The starting design is a 94-residue helical minibinder, and modelling finds no reliable way to seat it on its target, a bacterial DNA-binding response regulator. All structures and binding effects here are computed, not measured, and may be mistaken.

Target: MNRIPLKISSDPIVFIVDDDAALRDALSSLLRSVGLRVETFPSVAAFVEFQRPEAPSCLVLDVRLQGTSGLDFQNELARSNANLPIVFMTGHGDIAMTVRAMKAGAVDFLAKPFREEDLLDAVNTALEKDKSGRQAHKNFNEIRSRFETLTPREKEIMALAASGLMNKQIAGEIGLSEITVKIHRGHAMKKMCARSFAELVRMAEALELRS

Starting binder: GALELLRRIRDLRLRIVELAREALPGLDETFRERDRAKAEYFEQAEREIAAATDGPEAQHAVAERFLSGYLEQNRQLRKEVDLDAYAEARRRSN

In silico complex, binder last:
């Protein structure tokens, strides 16, 4: 088996899992023709072994797969912390399974035979959802990383502020002067890169610091 | 050809989404609201499928009705976003 180097790119990528080779080729050609990266797989096992790049992604998945259901795989992905948006491809006899997949959080479904426009719409929506989710996760990780640079006093003051206490109340609670609380709050704002106290409170809420 | 038309449709939709994002802050909130509405819709679908005790054909008919309704709702939502983006673009050009 020839080894093909992975492309270094942050461009969106669409994964396709279906056991029908002609369909995989047709969908791949269509999606590539509009500038999307595409990787196709004949099975879930092949997809799981693929080392996915860090890029906005979605999965176009046949709801009925050899040896397992697409719904079972969707549930497995959810348990494994993969927040990969899924667009199901469904056949005539899979209507009830499709309803369950949509209830379970699938982004969309495509009833075979589906129009090319419907595929492109579903994929674009799924890619936008994944991009937005990745950015939110990145933002949270940055906030968390900055929080870990705070001193114990700065963390304590940030948490009390998030609980709604004013500087005077915080000072009374931890046995400091109000001026000293303001100094620690200023340092926390600087380390967190917060432009305002309201932004610092929102960061504290994102970290779930209030009780 | 058809590929050119599909590419133009994609580009138009991407442009409309970008304009809506600029005019409608909180696109992540919009995705969350749609996710909640979708979950409620298919929860109701599951309840009605379970209530269709006349057999698999009756259950299939209920499921097909909900899936078709979802597709029609998505077409209407796309039309509404297109109109809002158009109205905002006209305001900025004036």

Substitutions are always in the binder, and each design is built from the running best and compared with it.

## Design 1: helix 3

The substitutions are E to M at position 64 and Y to N at position 70, neither with known contacts. Predicted affinity decreases. The binder still has no settled placement, so contacts cannot explain why.

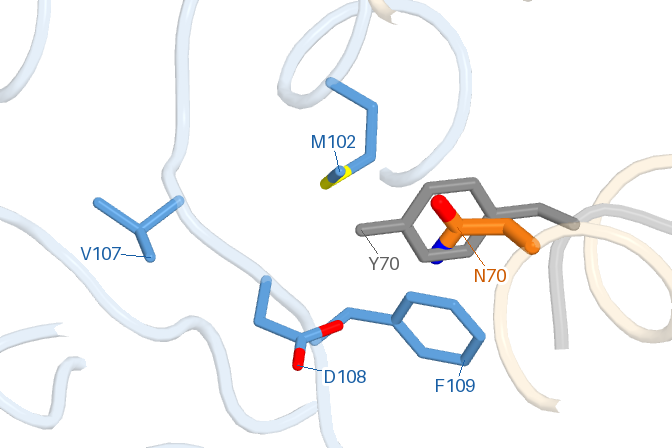
Y70N near target M102, V107, D108 and F109, with old side chains gray, new ones orange and target residues blue. Only one of the repeated predictions is pictured each time, with dashes for its possible hydrogen bonds; the description keeps to bonds found in a majority of the models.

## Design 2: helix 2

F to L at position 31 accompanies E to I at position 43, again without known partners. The pair is predicted to impair binding, and the placement stays uncertain.

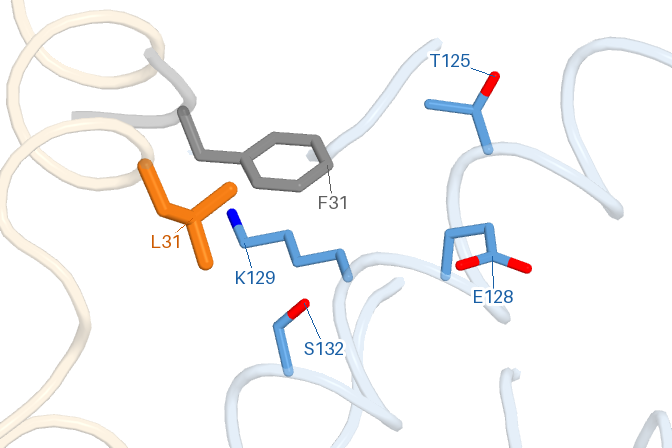
F31L near target T125, E128, K129 and S132.

## Design 3: helices 1 and 2

Next come R to H at position 10 and E to D at position 46, whose contacts are unknown. Predicted affinity is essentially unchanged. No dependable interface appears, and the start remains the running best.

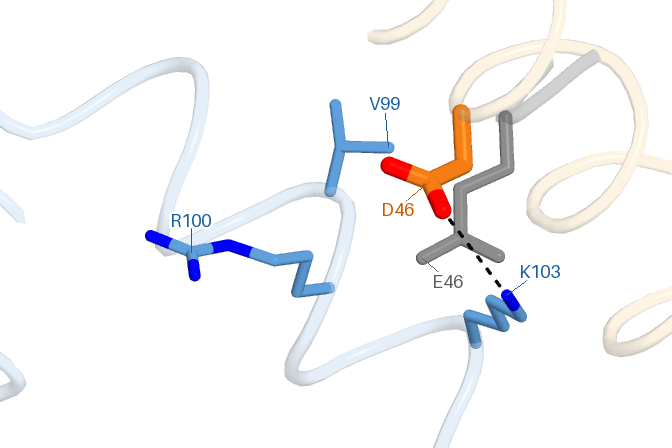
E46D near target V99, R100 and K103.

## Design 4: helix 2

E to L at position 43 and A to Y at position 45 replace residues with no assigned partners. This design underperforms in silico. The added hydrophobic surface does not settle the binder.

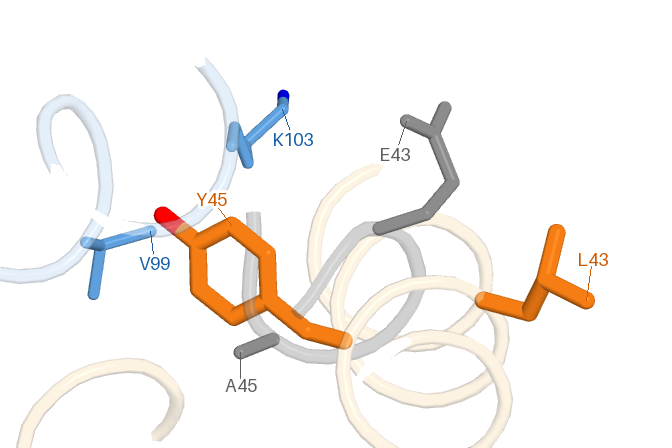
A45Y and E43L near target V99 and K103.

## Design 5: helix 1

R to K at position 10 joins L to M at position 14, neither with established contacts. Predicted binding holds about level. Both are conservative, and the binder stays unplaced.

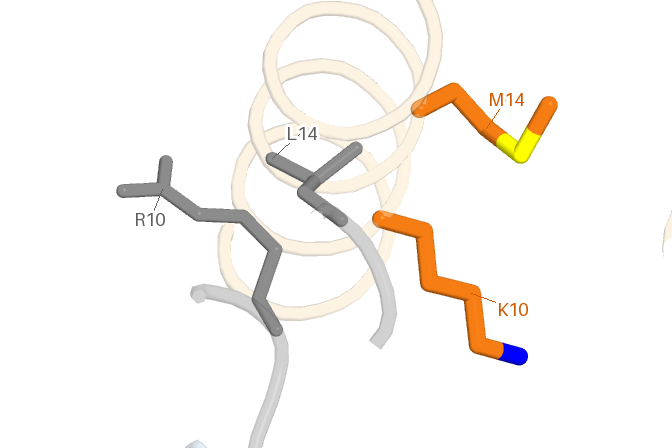
R10K and L14M, with the old binder overlaid on the new pose and no target residue nearby.

## Design 6: helix 3

The substitutions are H to R at position 60 and L to Q at position 71, both without known partners. They are predicted to stabilize the complex greatly, and this becomes the running best.

A credible pose emerges: R60 grazes target I95, and Q71 rests against target F109. Glutamine can lie along a ring while offering a polar tip, which may suit this spot, but the credit cannot be divided.

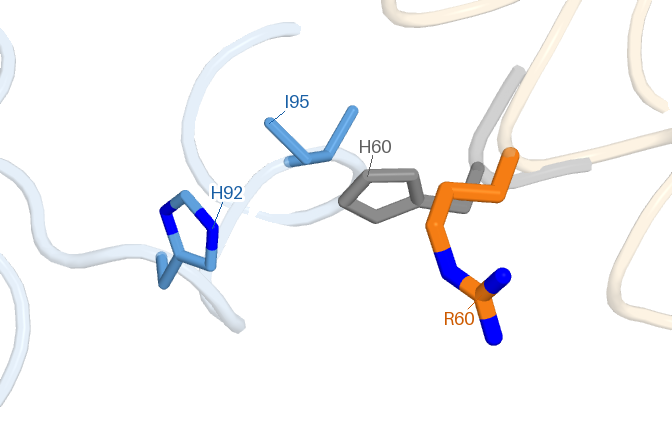
H60R near target H92 and I95.

## Design 7: helices 1 and 3

R to K at position 8 accompanies A to V at position 63. R8 has no lasting partner, while A63 sits against target I95. Predicted affinity decreases sharply. The pose becomes unreliable, perhaps because branched valine crowds a space that fits alanine.

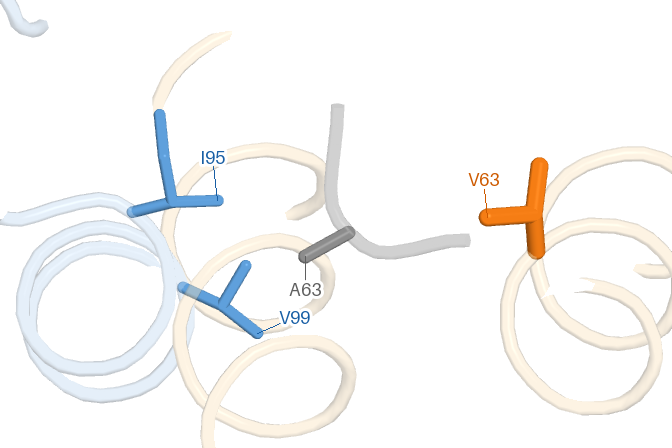
A63V, overlaid on the earlier pose, near target I95 and V99.

## Design 8: a loop and helix 3

D to S at position 54 alters a loop residue without stable contacts, and Q to L at position 71 restores the original residue beside target F109. The design is expected to reduce affinity greatly.

L71 still meets F109, and binder Y70 joins it as the pose shifts. Simply touching that ring seems insufficient; glutamine's polarity may matter, though the loop substitution could contribute.

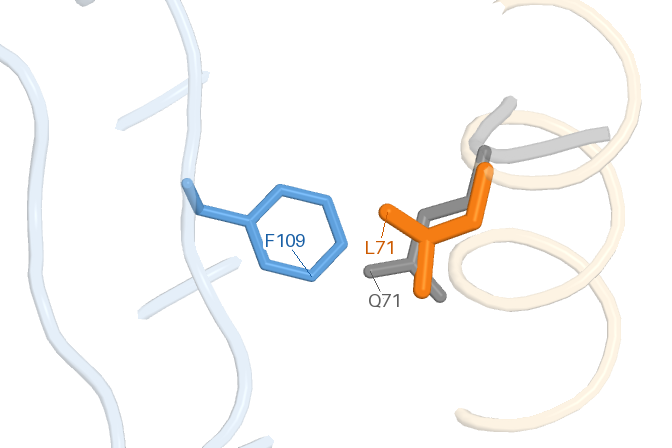
Q71L near target F109.

## Design 9: helix 2

L to S at position 27 comes with F to D at position 31. L27 leans on target S132, and F31 covers target E128, K129 and S132. Predicted affinity hardly moves, so design 6 remains the running best.

S27 disengages and D31 only brushes S132. In the shifted pose, Q71 gains a hydrogen bond to the target's F109 backbone, while Y70 loses one to the V107 backbone. Either the large side chains add little or the rearrangement compensates.

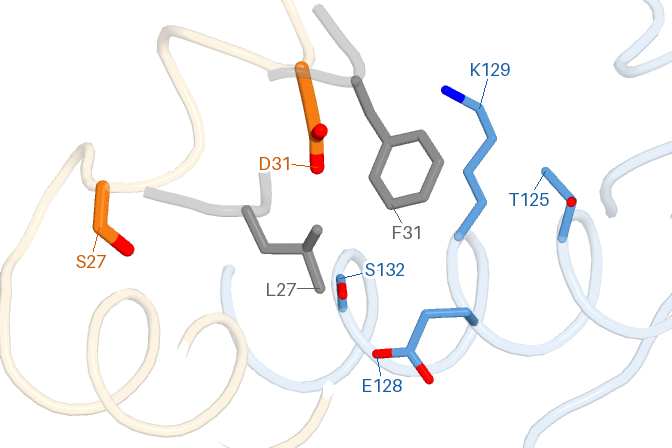
F31D and L27S near target T125, E128, K129 and S132.

## Design 10: a loop and helix 2

L to Y at position 24 is paired with F to Y at position 42. L24 has no consistent partner, whereas F42 nestles against target V99, M102 and K103. The pair is predicted to destabilize the complex severely. No reliable pose survives, possibly because this largely nonpolar patch cannot accommodate an added hydroxyl.

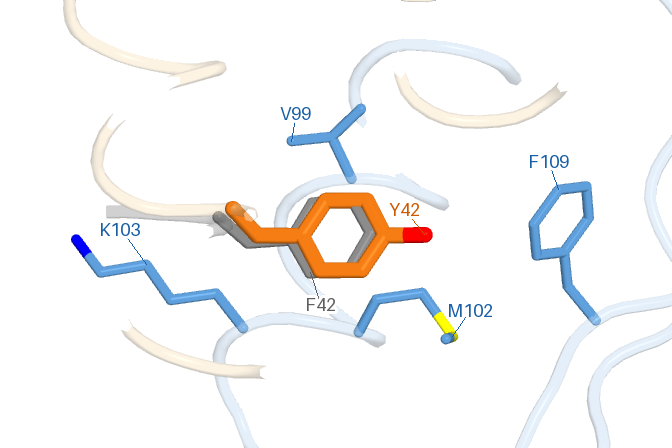
F42Y near target V99, M102, K103 and F109.

## Design 11: helix 2

E to W at position 43 joins A to F at position 45. E43 lies along target K103, and A45 skims target V99. The design underperforms badly in silico. Its placement becomes uncertain; the bulky rings may obstruct close approach, and a negative charge near the lysine is gone.

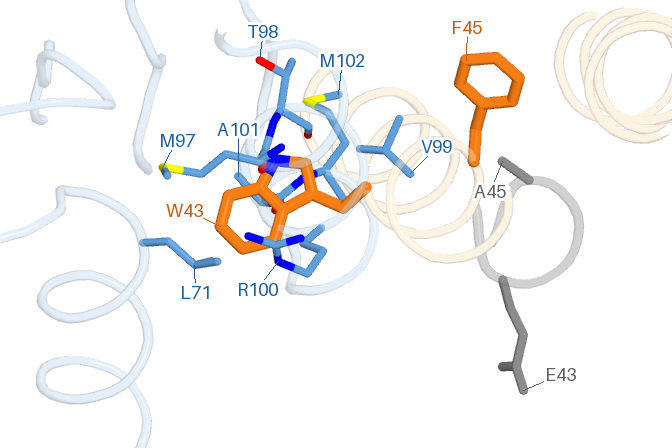
A45F and E43W, overlaid on the earlier pose, near target residues including T98, V99, R100 and M102.

## Design 12: helices 1 and 2

The substitutions are L to I at position 5, which has no regular partner, and D to V at position 35, which forms a salt bridge with target K129. They are predicted to impair binding greatly. The pose is no longer dependable, plausibly because valine cannot pair with lysine.

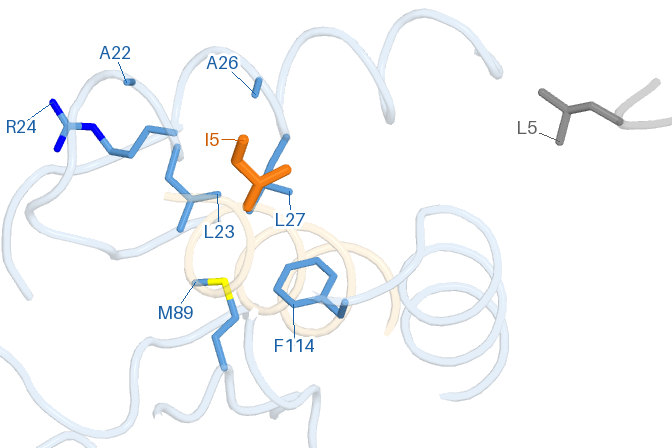
L5I, overlaid on the earlier pose, near target residues including L23, L27, M89 and F114.

## Design 13: helices 1 and 2

R to E at position 15 reverses a charge with no persistent target contact, while E to I at position 43 replaces a neighbor of target K103. Predicted affinity decreases steeply. The binder loses its defined placement, and either charge change could be responsible.

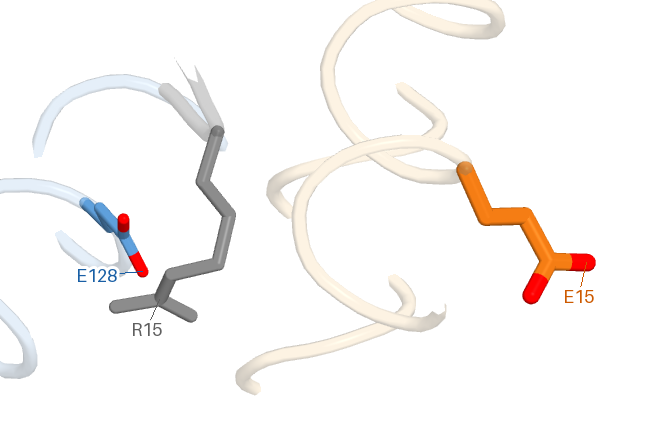
R15E, overlaid on the earlier pose, near target E128.

## Design 14: helix 2

L to I at position 27, beside target S132, accompanies F to W at position 42, against target V99, M102 and K103. A large reduction in affinity is expected. The pose turns uncertain. Since position 27 accepted serine in design 9, oversized tryptophan is the likelier cause.

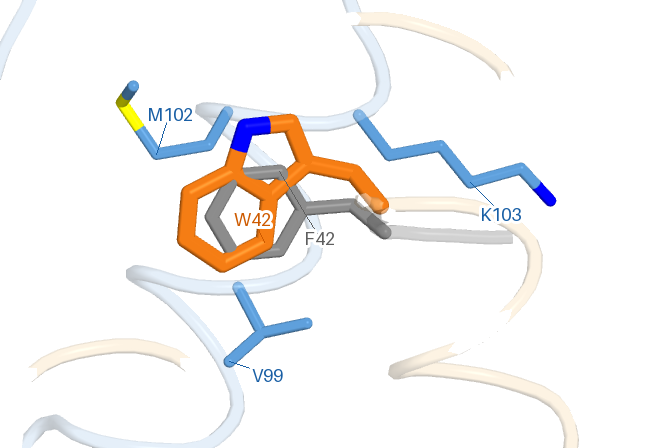
F42W near target V99, M102 and K103.

## Design 15: helices 2 and 3

F to P at position 42 comes with Y to L at position 70. Both old rings contact target M102, and Y70 also hydrogen-bonds to the target's V107 backbone. The design is predicted to destabilize the complex greatly. No trustworthy pose remains: both rings are gone, and proline probably disrupts helix 2.

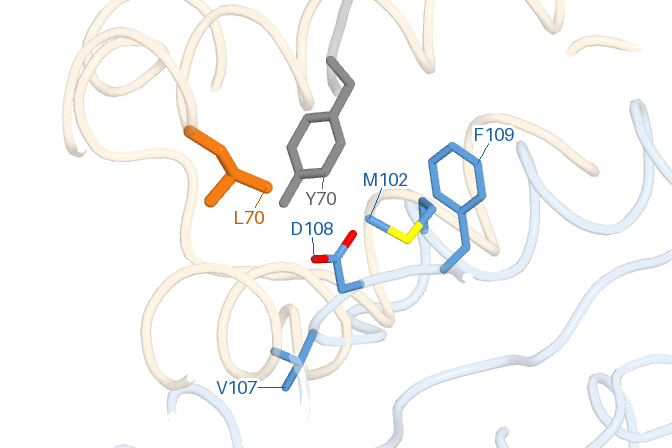
Y70L, overlaid on the earlier pose, near target M102, V107, D108 and F109.

## Design 16: helix 2

D to E at position 35 lengthens the salt-bridge partner of target K129, and A to S at position 39 alters a residue just reaching target K103. Predicted affinity decreases dramatically. The placement becomes unreliable although the charge is kept, so side-chain length may matter, unless serine is responsible.

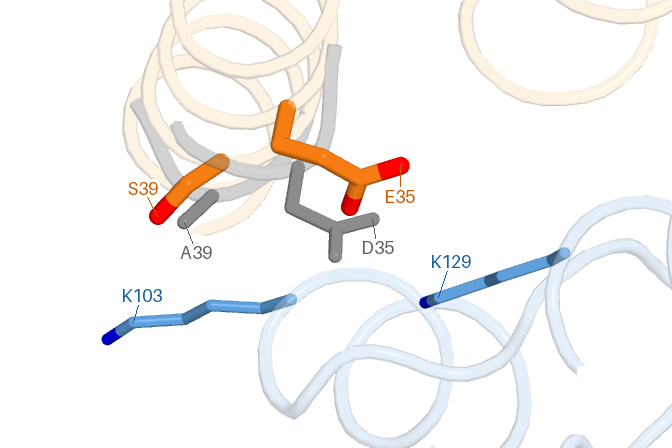
D35E and A39S near target K103 and K129.

## Design 17: helices 2 and 3

F to L at position 31, against target E128, K129 and S132, joins Q to L at position 71, against target F109. This design underperforms heavily in silico. It has no secure pose. Together, designs 8 and 9 point toward the lost glutamine as the likelier cause.

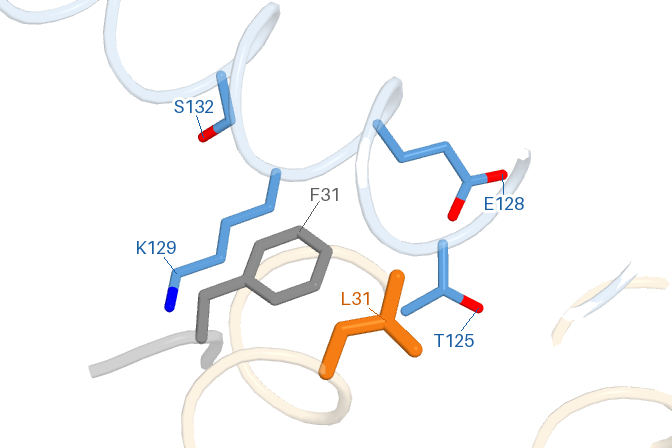
F31L, overlaid on the earlier pose, near target T125, E128, K129 and S132.

## Design 18: helices 1 and 3

E to S at position 22 accompanies N to D at position 74. E22 has no stable partner, and N74 lightly contacts target D108. The pair is expected to enhance affinity greatly and becomes the running best.

S22 remains unengaged, and D74 sits near target D108 and D121, where like charges should repel. These contacts do not explain the gain, but a shift in pose may. Binder R13 now forms a salt bridge with target D121, while binder L27 and D28 reach target E128 and S132, respectively. Binder I49 leaves target V99, and Y70 loses its backbone hydrogen bond.

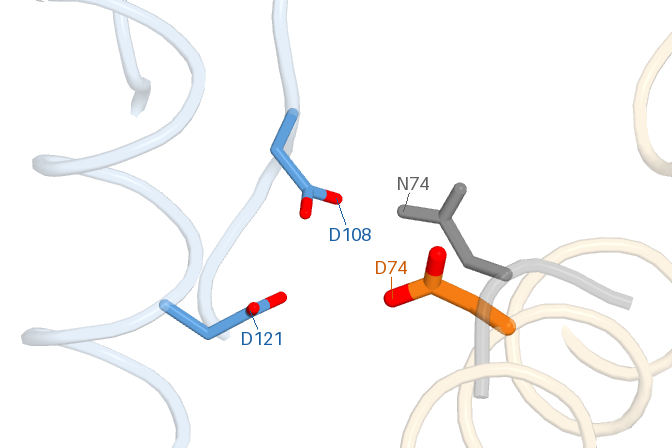
N74D near target D108 and D121.

## What the target wants

Design 18 is the overall best, carrying S22, R60, Q71 and D74. It far outperforms the start in silico, with a confidently modelled interface.

Final binder: GALELLRRIRDLRLRIVELARSALPGLDETFRERDRAKAEYFEQAEREIAAATDGPEAQRAVAERFLSGYQEQDRQLRKEVDLDAYAEARRRSN

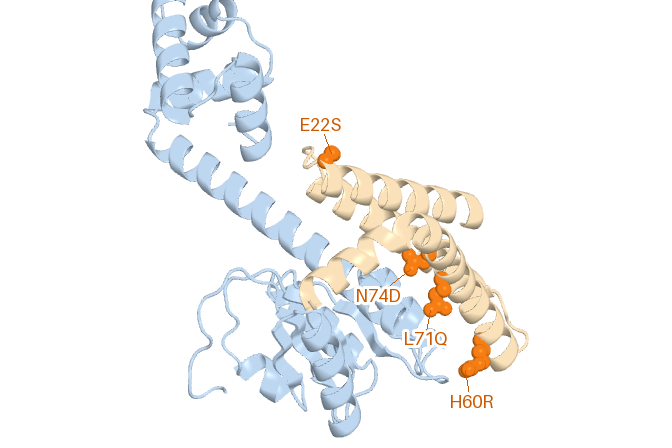
The final complex, with the target pale blue, the binder pale orange and side chains differing from the start as orange spheres.

The predictions favor hydrophobic coverage of target I95, T98, V99, M102 and F109, supplied by binder F42, L67 and Y70, with polar Q71 beside F109. Around this, they favor complementary charges: binder D35 with target K129, E43 and E46 near K103, R13 with D121, and R78 with D118. Binder K38 adds hydrogen bonds to the target backbone at A106 and V107. Positions 27 and 31 contact the target but appear more forgiving.

The predictions argue against replacing F42, D35, E43 or Y70, restoring leucine at position 71, or enlarging the alanines at 39, 45 and 63. Because every substitution arrives with a partner, these preferences remain inferences about individual positions.